# Reading a minibinder interface on a Parabasalia phosphatase

The target is a serine/threonine-protein phosphatase from Parabasalia, or possibly one domain of it.

Target sequence: MNDGDLKKFIGILEKGEKIPESDVVMLLTMIMQELYSESNVLLLDSPIVIVGDIHGQLDDMLYMFEVAGDNPEQKYLFMGDFVDRGYHSLNTFLLLVAKKLLYRGKYYLLRGNHESRQVSQMYGFYNECLMLYGNAGIWTLCNDVFDLLPMAAIIDNEVFSVHGGLSPELPLIEQINSINRQNELGSTGPLGDLCWSDPDTIQFWRQNQRGAGYIFGEDQTKEFLHTNGLSLITRSHQLVMEGCKWYFDNQLITVWSAPNYGYRSGNIASVMKYGFDPAEMRKLIFFDPAKNRITPTEENKVSNYFA

Starting minibinder, 63 residues: MKEEEKLKIVKGFAKNQQLRLKFIVKMYESGGFSLEEFIEELKDFEDQYPYFFKKLIKLLKKD

Structure prediction before any mutation:
């Protein structure tokens, strides 16, 4: 598969169209080779666009590229949750895979809690793959790829980027890198915590009511940043109506990148352009849903039962 | 598509709907979901089910 083939697949995927199953298998096999060589914690340099949850909202992701000022040399860090909830999960994920293979050194993909068998079998991705190809093979292979996704990134030795948050078992970056990540995410364990944990105003670690991960507060955030010589945590994982939310005197930020989440929530989305302007290292770009799209749920409401 | 393959797809779809609803109810019973979170999970299920059901019917009608 050459660059011309990758460009062709990108074009098809951007239109929301299906590519042949054998070509999907080839893309997924190729990206596994790339991911195997990546560490659990990526070491990255600015400038870079930091992106939160997408959840299969393909047209909104395409619009995000426009508002971020996309070009072939621009770097992106996606903090996970490419699939589920929305209805174009496979094309969303495969588009990022194809872009990562084509634009070497520009696209970085972290694991979210939805990049797991346990979650993606229930929240839409399994059903989508089943309906597209008549079997679960692509969903299964995608989950093999998800097992290899990096867990976090460090940008400029200053920013720790992760899908969810912190773990009481992982005070040091090197402890993250010492774990074999090639596994199902699970509801327990330190790598699962990185994908499931949430910040809140609490004094001590608390088990998360989500059934996985922890709730952590300002003291835990400060300790992690100080111990590892860092100054900012970026994460996603929780819907925020204004597209982003700062915590703990700007030591942690939630960046949410799926506008009008689930085609119902009415929220705005954001991405962070980190390090593009020395006068504003942490610039947030806000965006609304892509214009002129028909939501899949509104379309379905009138077509079968009451039409 | 062969009838055996069609039946596998129907069984997979049915199992996933059952797993999801059981999970949502279990999380509410255990206190893992607030009432508001439980209602939002049911709404997301209500939106997704007809979308995939329509695609299932289309798939079953193919030869």
């Amino acid at each position: 598969m050459n660059d011309g083939d990758l460009k062709k697949f990108i074009g098809i995927l951007e239109k929301g169209e299906k590519i042949p199953e054998s070509d999907v298998v080839m893309l997924l096999t190729m990206i596994m080779q790339e991911l195997y060589s990546e560490s659990n914690v990526l070491l990255l340099d600015s400038p870079i666009v930091i992106v939160g949850d997408i959840h299969g909202q393909l047209d909104d992701m395409l619009y995000m590229f426009e508002v971020a000022g996309d070009n072939p040399e621009q770097k992106y860090l996606f903090m996970g949750d490419f699939v589920d909830r929305g209805y174009h999960s496979l094309n969303t994920f495969l588009l990022l895979v194809a872009k990562k293979l084509l634009y070497r050194g520009k696209y970085y993909l972290l694991r979210g809690n939805h990049e797991s068998r346990q979650v993606s079998q229930m929240y839409g991705f399994y059903n989508e793959c089943l309906m597209l190809y008549g079997n679960a093979g692509i969903w299964t292979l995608c989950n093999d790829v998800f097992d290899l996704l990096p867990m976090a990134a460090i940008i400029d030795n200053e920013v720790f980027s992760v899908h969810g948050g912190l773990s009481p078992e992982l005070p040091l970056i090197e402890q993250i890198n010492s774990i074999n990540r090639q596994n199902e995410l699970g509801s327990t364990g330190p790598l699962g915590d990185l994908c499931w944990s949430d910040p809140d105003t609490i004094q001590f670690w608390r088990q998360n009511q989500r059934g996985a991960g922890y709730i952590f507060g300002e003291d835990q955030t400060k300790e992690f940043l100080h111990t590892n010589g860092l100054s900012l945590i970026t994460r996603s994982h929780q819907l925020v109506m204004e597209g982003c939310k700062w915590y703990f005197d700007n030591q942690l930020i939630t960046v949410w990148s799926a506008p009008n989440y689930g085609y119902r929530s009415g929220n705005i989305a954001s991405v962070m352009k980190y390090g593009f302007d020395p006068a504003e290292m942490r610039k947030l770009i806000f965006f609304d849903p892509a214009k002129n799209r028909i939501t899949p749920t509104e379309e379905n409401k009138v077509s079968n039962y009451f039409a | 598509m062969k009838e055996e393959e069609k039946l596998k797809i129907v069984k997979g779809f049915a199992k996933n709907q059952q797993l999801r609803l059981k999970f949502i109810v279990k999380m509410y019973e255990s206190g893992g979901f607030s009432l508001e979170e439980f209602i939002e999970e049911l709404k997301d299920f209500e939106d997704q089910y007809p979308y995939f059901f329509k695609k299932l019917i289309k798939l079953l009608k193919k030869d």

The binder meets the site with two helices. Helix 1 runs along the target's Met122, Tyr123, Tyr126, Asn127, Leu130 and Met131, a helical surface that mixes greasy and polar groups. Helix 2 shares part of that surface and reaches target loops bearing Arg85, Tyr87 and Arg264.

All structures and binding outcomes here are computed estimates of the interface and its quality, with no experiment behind them. Each variant is made from, and compared with, the best design so far, called the incumbent.

## 1. L59M

The helix 2 swap L59M leaves predicted binding about the same, so the starting design stays. Methionine rests against the target's Met131 just as leucine does, which suggests that either hydrophobic side chain can cover this spot.

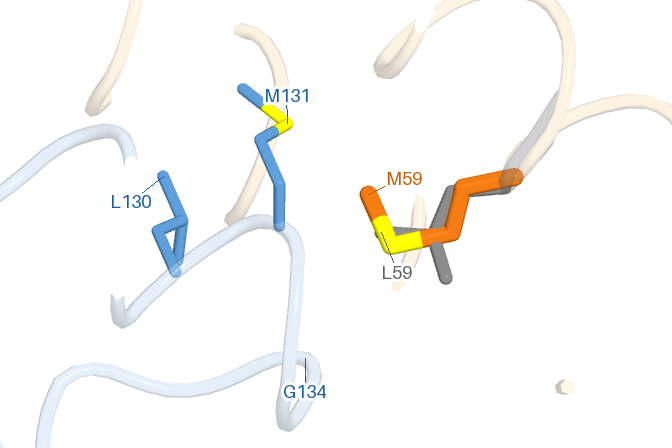
L59M is shown with the old side chain in gray, the new one in orange, and target residues Leu130, Met131 and Gly134 in blue. Only one of the repeated predictions is pictured each time, with dashes for its possible hydrogen bonds; the description keeps to bonds found in a majority of the models.

## 2. R20K

R20K, in helix 1, is predicted to diminish binding sharply and is dropped. The binder's Arg20 lies against the target's Met122 and Tyr123, close to the like charge of target Arg85. Lysine keeps that packing and adds a hydrogen bond to the Met122 backbone. Elsewhere, binder Gln48 loses a backbone hydrogen bond with target Tyr87, and binder Leu59 leaves target Met131. Arginine's broad, flat tip may fit better, though the contacts do not fully explain so large a loss.

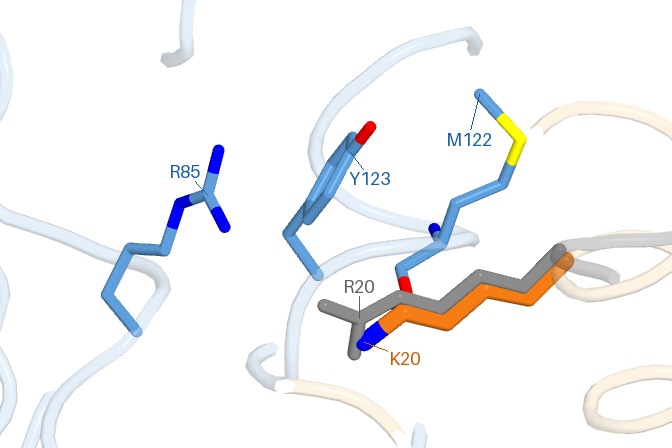
R20K appears beside target residues Arg85, Met122 and Tyr123.

## 3. I9V

With I9V in helix 1, computed binding holds steady and the incumbent remains. Valine is one carbon smaller but still reaches the target's Leu130 and Gly134. The backbone hydrogen bond between binder Gln48 and target Tyr87 disappears here too, so its loss alone probably does not explain R20K.

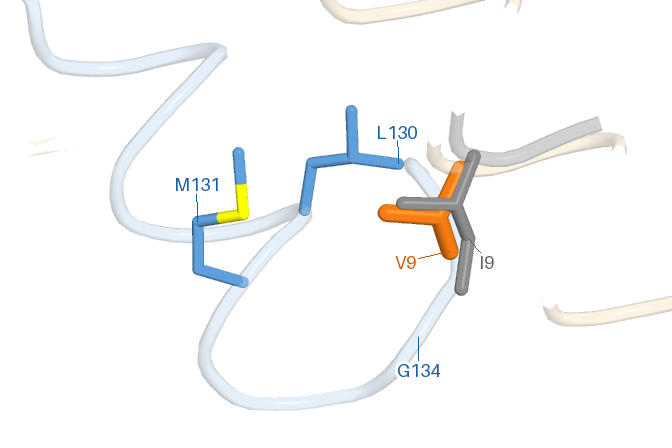
I9V is drawn with target residues Leu130, Met131 and Gly134.

## 4. D47Y

For D47Y in helix 2, the predicted effect is strongly negative, and aspartate stays. The binder's Asp47 forms a salt bridge with target Arg264 and touches target Thr297. Tyrosine instead meets the target's Tyr87 and Tyr263, with a backbone hydrogen bond to the former. Binder Gln48 parts from Tyr87, and binder Met27 from target Arg210. The new ring contacts apparently cannot repay the lost charge pair and disturbed packing.

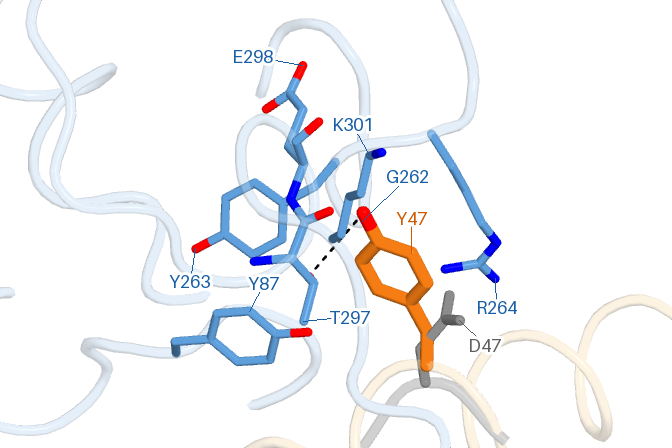
D47Y is shown among target residues including Tyr87, Tyr263, Arg264 and Thr297.

## 5. G12D and L59I

Together, G12D in helix 1 and L59I in helix 2 are predicted to boost binding, and this variant becomes the incumbent. The binder's Gly12 only grazes the target's Tyr126 and Leu130, whereas aspartate hydrogen-bonds to the tyrosine and leans on the leucine. Binder Ile59 preserves the contact with target Met131. Giving position 12 a side chain is a plausible source of the gain, but neither swap is tested alone.

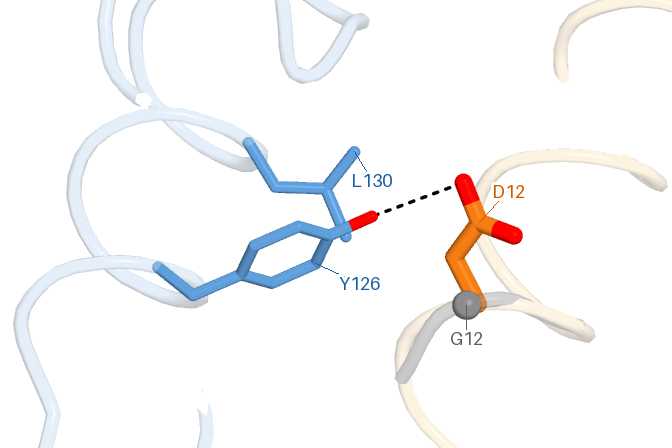
G12D is shown with target residues Tyr126 and Leu130.

## 6. F13L

F13L in helix 1 sends computed binding down and is not kept. Leucine touches the target's Asn127 and Met131, as phenylalanine does. However, binder Leu56 loses its contact with Met131, even as some contacts form elsewhere. The larger aromatic ring may fill the space around that methionine more completely.

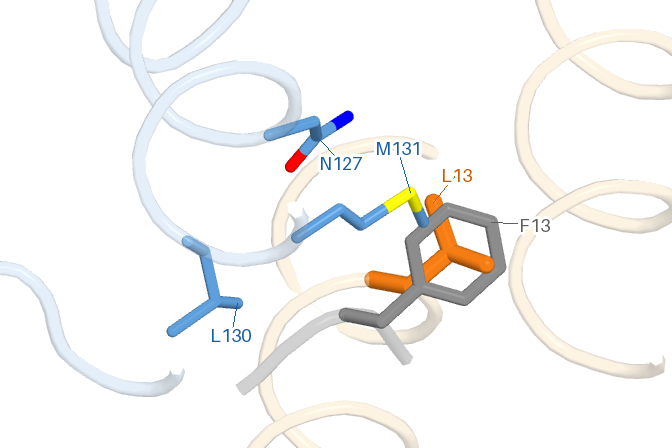
F13L appears with target residues Asn127, Leu130 and Met131.

## 7. L19R and F52M

Combining L19R in helix 1 with F52M in helix 2 has a large negative predicted effect, so both are discarded. Binder Arg19 makes fuller contact with the target's Gln121 and Met122 than leucine does. The binder's Phe52 nestles among target Tyr87, Gly124, Asn127, Glu128 and Met131, of which methionine retains only Asn127. Binder Gln48 also loses hold of Tyr87. Removing the ring looks costly, although the arginine may share the blame.

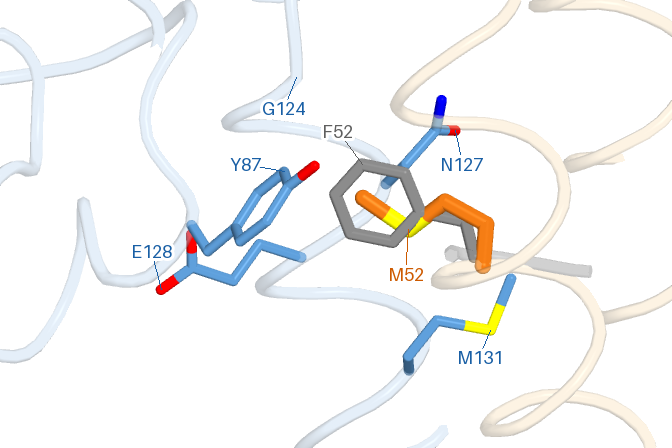
F52M is drawn with target residues Tyr87, Gly124, Asn127, Glu128 and Met131.

## 8. F23I

When helix 1 takes the swap F23I, computed binding goes down steeply, and phenylalanine is retained. Both side chains touch target Met122, but in the variant the binder's Glu41, over on helix 2, loses its hydrogen bond and packing with target Tyr123. The ring may therefore support an arrangement involving both helices, an example of how a swap can act beyond its own contacts.

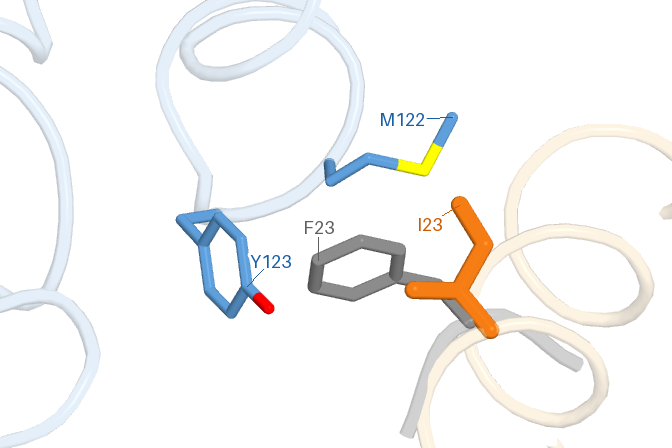
F23I is shown beside target residues Met122 and Tyr123.

## 9. N16S

N16S, in helix 1, has a positive predicted effect and joins G12D and L59I in the incumbent. The binder's Asn16 hydrogen-bonds to target Gln121 and sits against target Tyr126. Serine keeps the tyrosine contact while bonding to both the Gln121 backbone and target Asn127. Binder Asp12 now also packs against Tyr126, and binder Phe23 against target Tyr123. A compact hydroxyl seems to satisfy the polar groups here while letting its neighbors settle in.

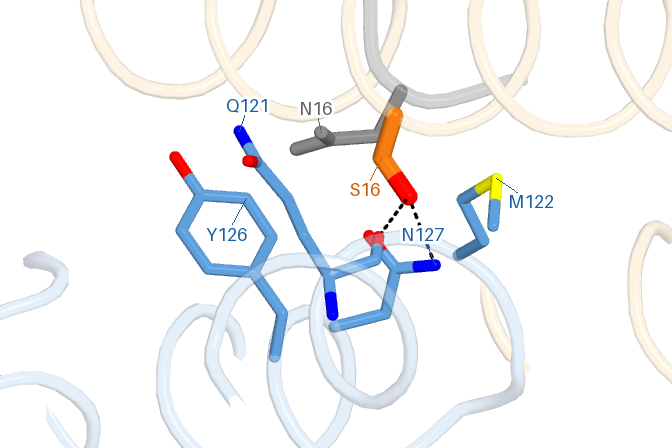
N16S appears among target residues Gln121, Met122, Tyr126 and Asn127.

## 10. F52Y

The predicted effect of F52Y in helix 2 is roughly neutral, and the incumbent stands. Tyrosine preserves the ring's contacts with the target's Gly124, Asn127 and Glu128, touches target Tyr87, and hydrogen-bonds to the Gly124 backbone. The added bond may merely offset the cost of taking a hydroxyl out of water.

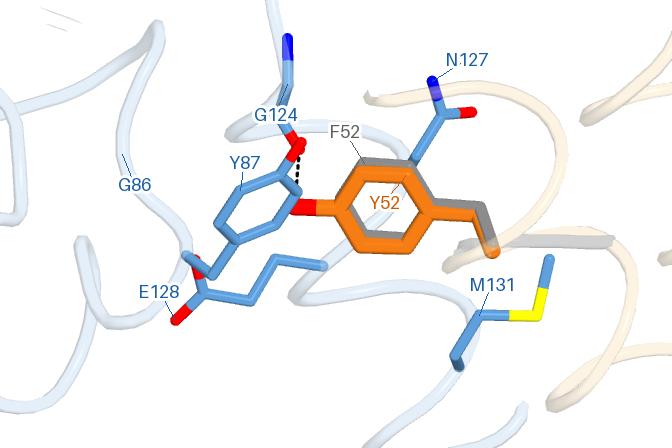
F52Y is shown with target residues including Tyr87, Gly124, Asn127 and Glu128.

## 11. I9V

Made on the current incumbent, I9V again makes little difference to computed binding and is not adopted. Valine holds the same helix 1 contacts with target Leu130 and Gly134, and binder Met1 now touches Gly134 too. Isoleucine's extra carbon appears dispensable in both backgrounds.

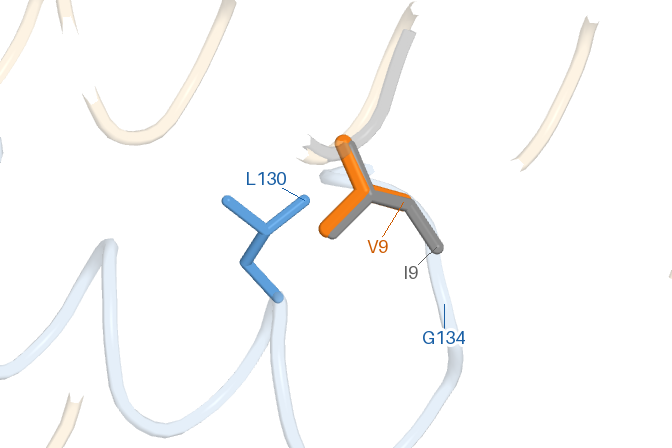
I9V is drawn beside target residues Leu130 and Gly134.

## 12. L19E and F45M

The pairing of L19E in helix 1 and F45M in helix 2 is predicted to diminish binding greatly, and neither carries forward. In this incumbent, binder Leu19 lies against the target's Gln121 and Met122, while glutamate only brushes Met122. Binder position 45 has no lasting target contact with either side chain. A charge may sit poorly beside the target's methionine, or F45M may disturb the binder's own packing, and this variant cannot separate the two.

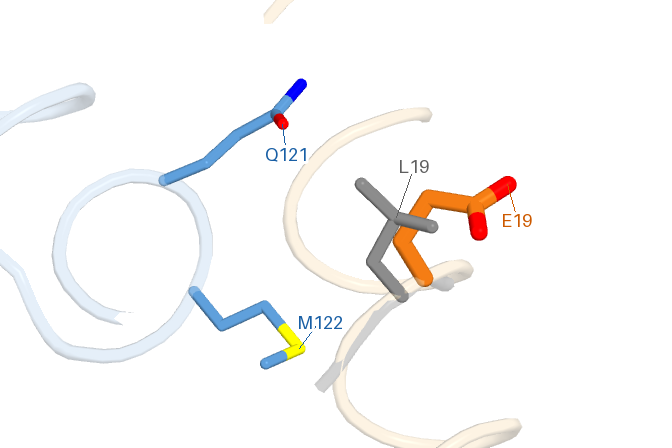
L19E appears with target residues Gln121 and Met122.

## 13. I9Y and F23V

With I9Y and F23V, both in helix 1, computed binding goes far down, and the pair is rejected. Binder Tyr9 keeps target Gly134 but loses Leu130, and binder Val23 keeps target Met122 but loses Tyr123. The binder's Asp12, Phe13 and Glu41 each shed some packing too. The resemblance to F23I points toward the missing ring, though a bulky tyrosine at position 9 could contribute.

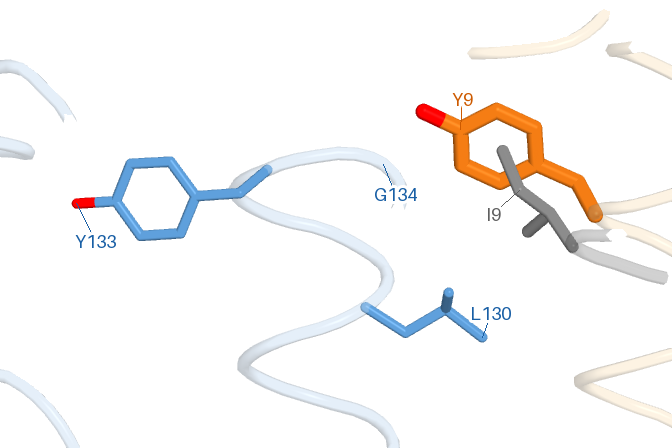
I9Y is shown with target residues Leu130, Tyr133 and Gly134.

## 14. Q48H

Q48H in helix 2 leaves predicted binding essentially level, so glutamine stays. The binder's Gln48 hydrogen-bonds to the target backbone at Arg85 and Tyr123 and rests on target Tyr87. Histidine gives up the Tyr123 bond but keeps the rest and adds packing against Arg85, which may make an even trade.

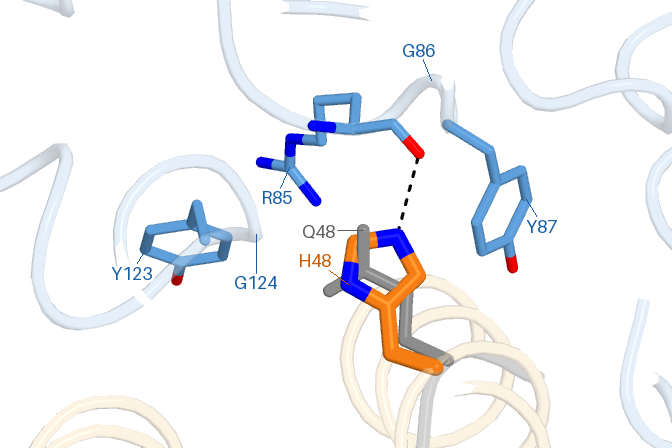
Q48H is drawn among target residues including Arg85, Tyr87 and Tyr123.

## 15. K43Y

Computed binding hardly moves with K43Y in helix 2, and the incumbent is unchanged. Lysine skims the target's Arg264, while tyrosine lies more fully against it. Closer contact at this spot seems to be worth little, even with a positive charge removed from beside the arginine.

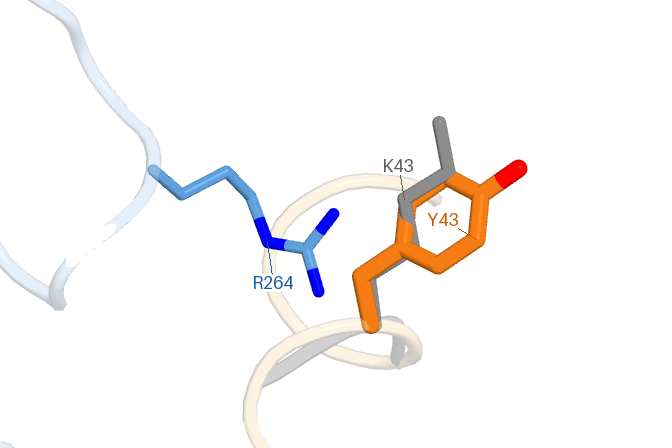
K43Y appears next to target residue Arg264.

## 16. F13D

F13D in helix 1 is predicted to diminish binding and is set aside. Aspartate still touches target Met131 and exchanges packing against target Asn127 for a hydrogen bond. Binder Phe23 loses target Tyr123, and binder Asp47 loses a backbone hydrogen bond with target Tyr87. Since leucine also falls short here, the ring's size and shape probably supply something that neither a smaller hydrophobe nor a polar bond replaces.

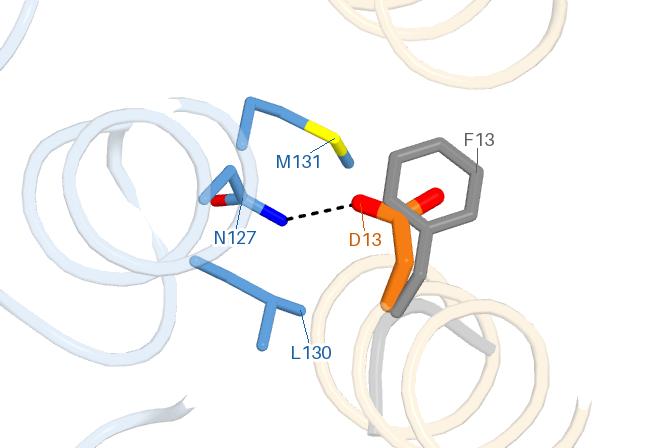
F13D is shown with target residues Asn127, Leu130 and Met131.

## 17. S16L

For S16L in helix 1, the predicted effect is negative, and serine remains. Leucine touches target Tyr126 but has no hydroxyl to bond with the target's Gln121 and Asn127. Binder Asp12 loses its packing against target Tyr126 and Leu130, as does binder Phe23 against target Tyr123. This fits the idea that the position suits a small polar side chain.

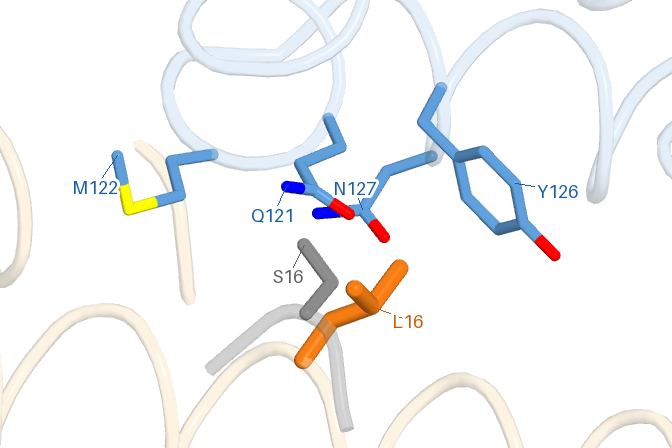
S16L is drawn with target residues Gln121, Met122, Tyr126 and Asn127.

## The resulting design

The best design overall carries G12D, N16S and L59I. It is predicted to bind better than the start, and its interface is modelled with confidence.

Final sequence: MKEEEKLKIVKDFAKSQQLRLKFIVKMYESGGFSLEEFIEELKDFEDQYPYFFKKLIKILKKD

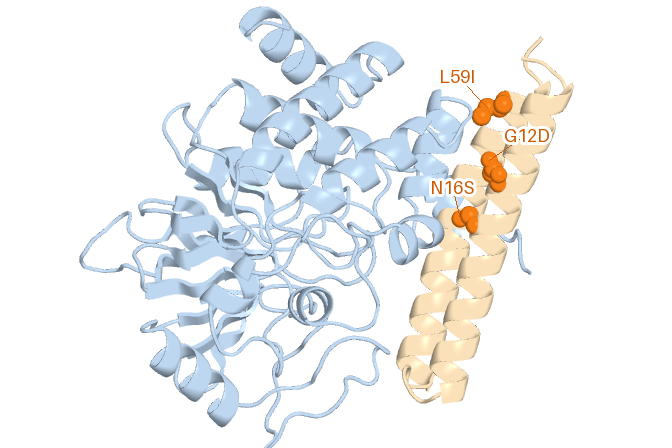
The whole final complex shows the target in pale blue and the binder in pale orange, with the G12D, N16S and L59I side chains as orange spheres.

## What this target wants from a binder

On binder helix 1, the predictions favor phenylalanine at 13, against target Asn127 and Met131, and at 23, against target Met122 and Tyr123. They prefer arginine to lysine at 20, and a small hydrogen-bonding serine at 16. Isoleucine and valine serve equally at 9. Aspartate at 12 is favored in company with isoleucine at 59.

On binder helix 2, the favored model sets acids against the target's arginines: Glu41 and Asp44 with target Arg85, and Glu40 and Asp47 with target Arg264. Of these acids, only Asp47 is tested by a swap. Position 52 accepts phenylalanine or tyrosine, 48 takes glutamine or histidine to bond with the target backbone, and 43 tolerates lysine or tyrosine. Hydrophobic side chains at 56 and 59 cover target Met131.

The predictions argue against removing the rings at 13 and 23, putting tyrosine at 47, or placing a bulky hydrophobe at 16. Charges at 19, tyrosine at 9 and methionine at 45 or 52 deserve caution, though each fares badly only as part of a pair. An added hydrogen bond is no guarantee of better computed binding, which tends to fall when the packing around it is lost.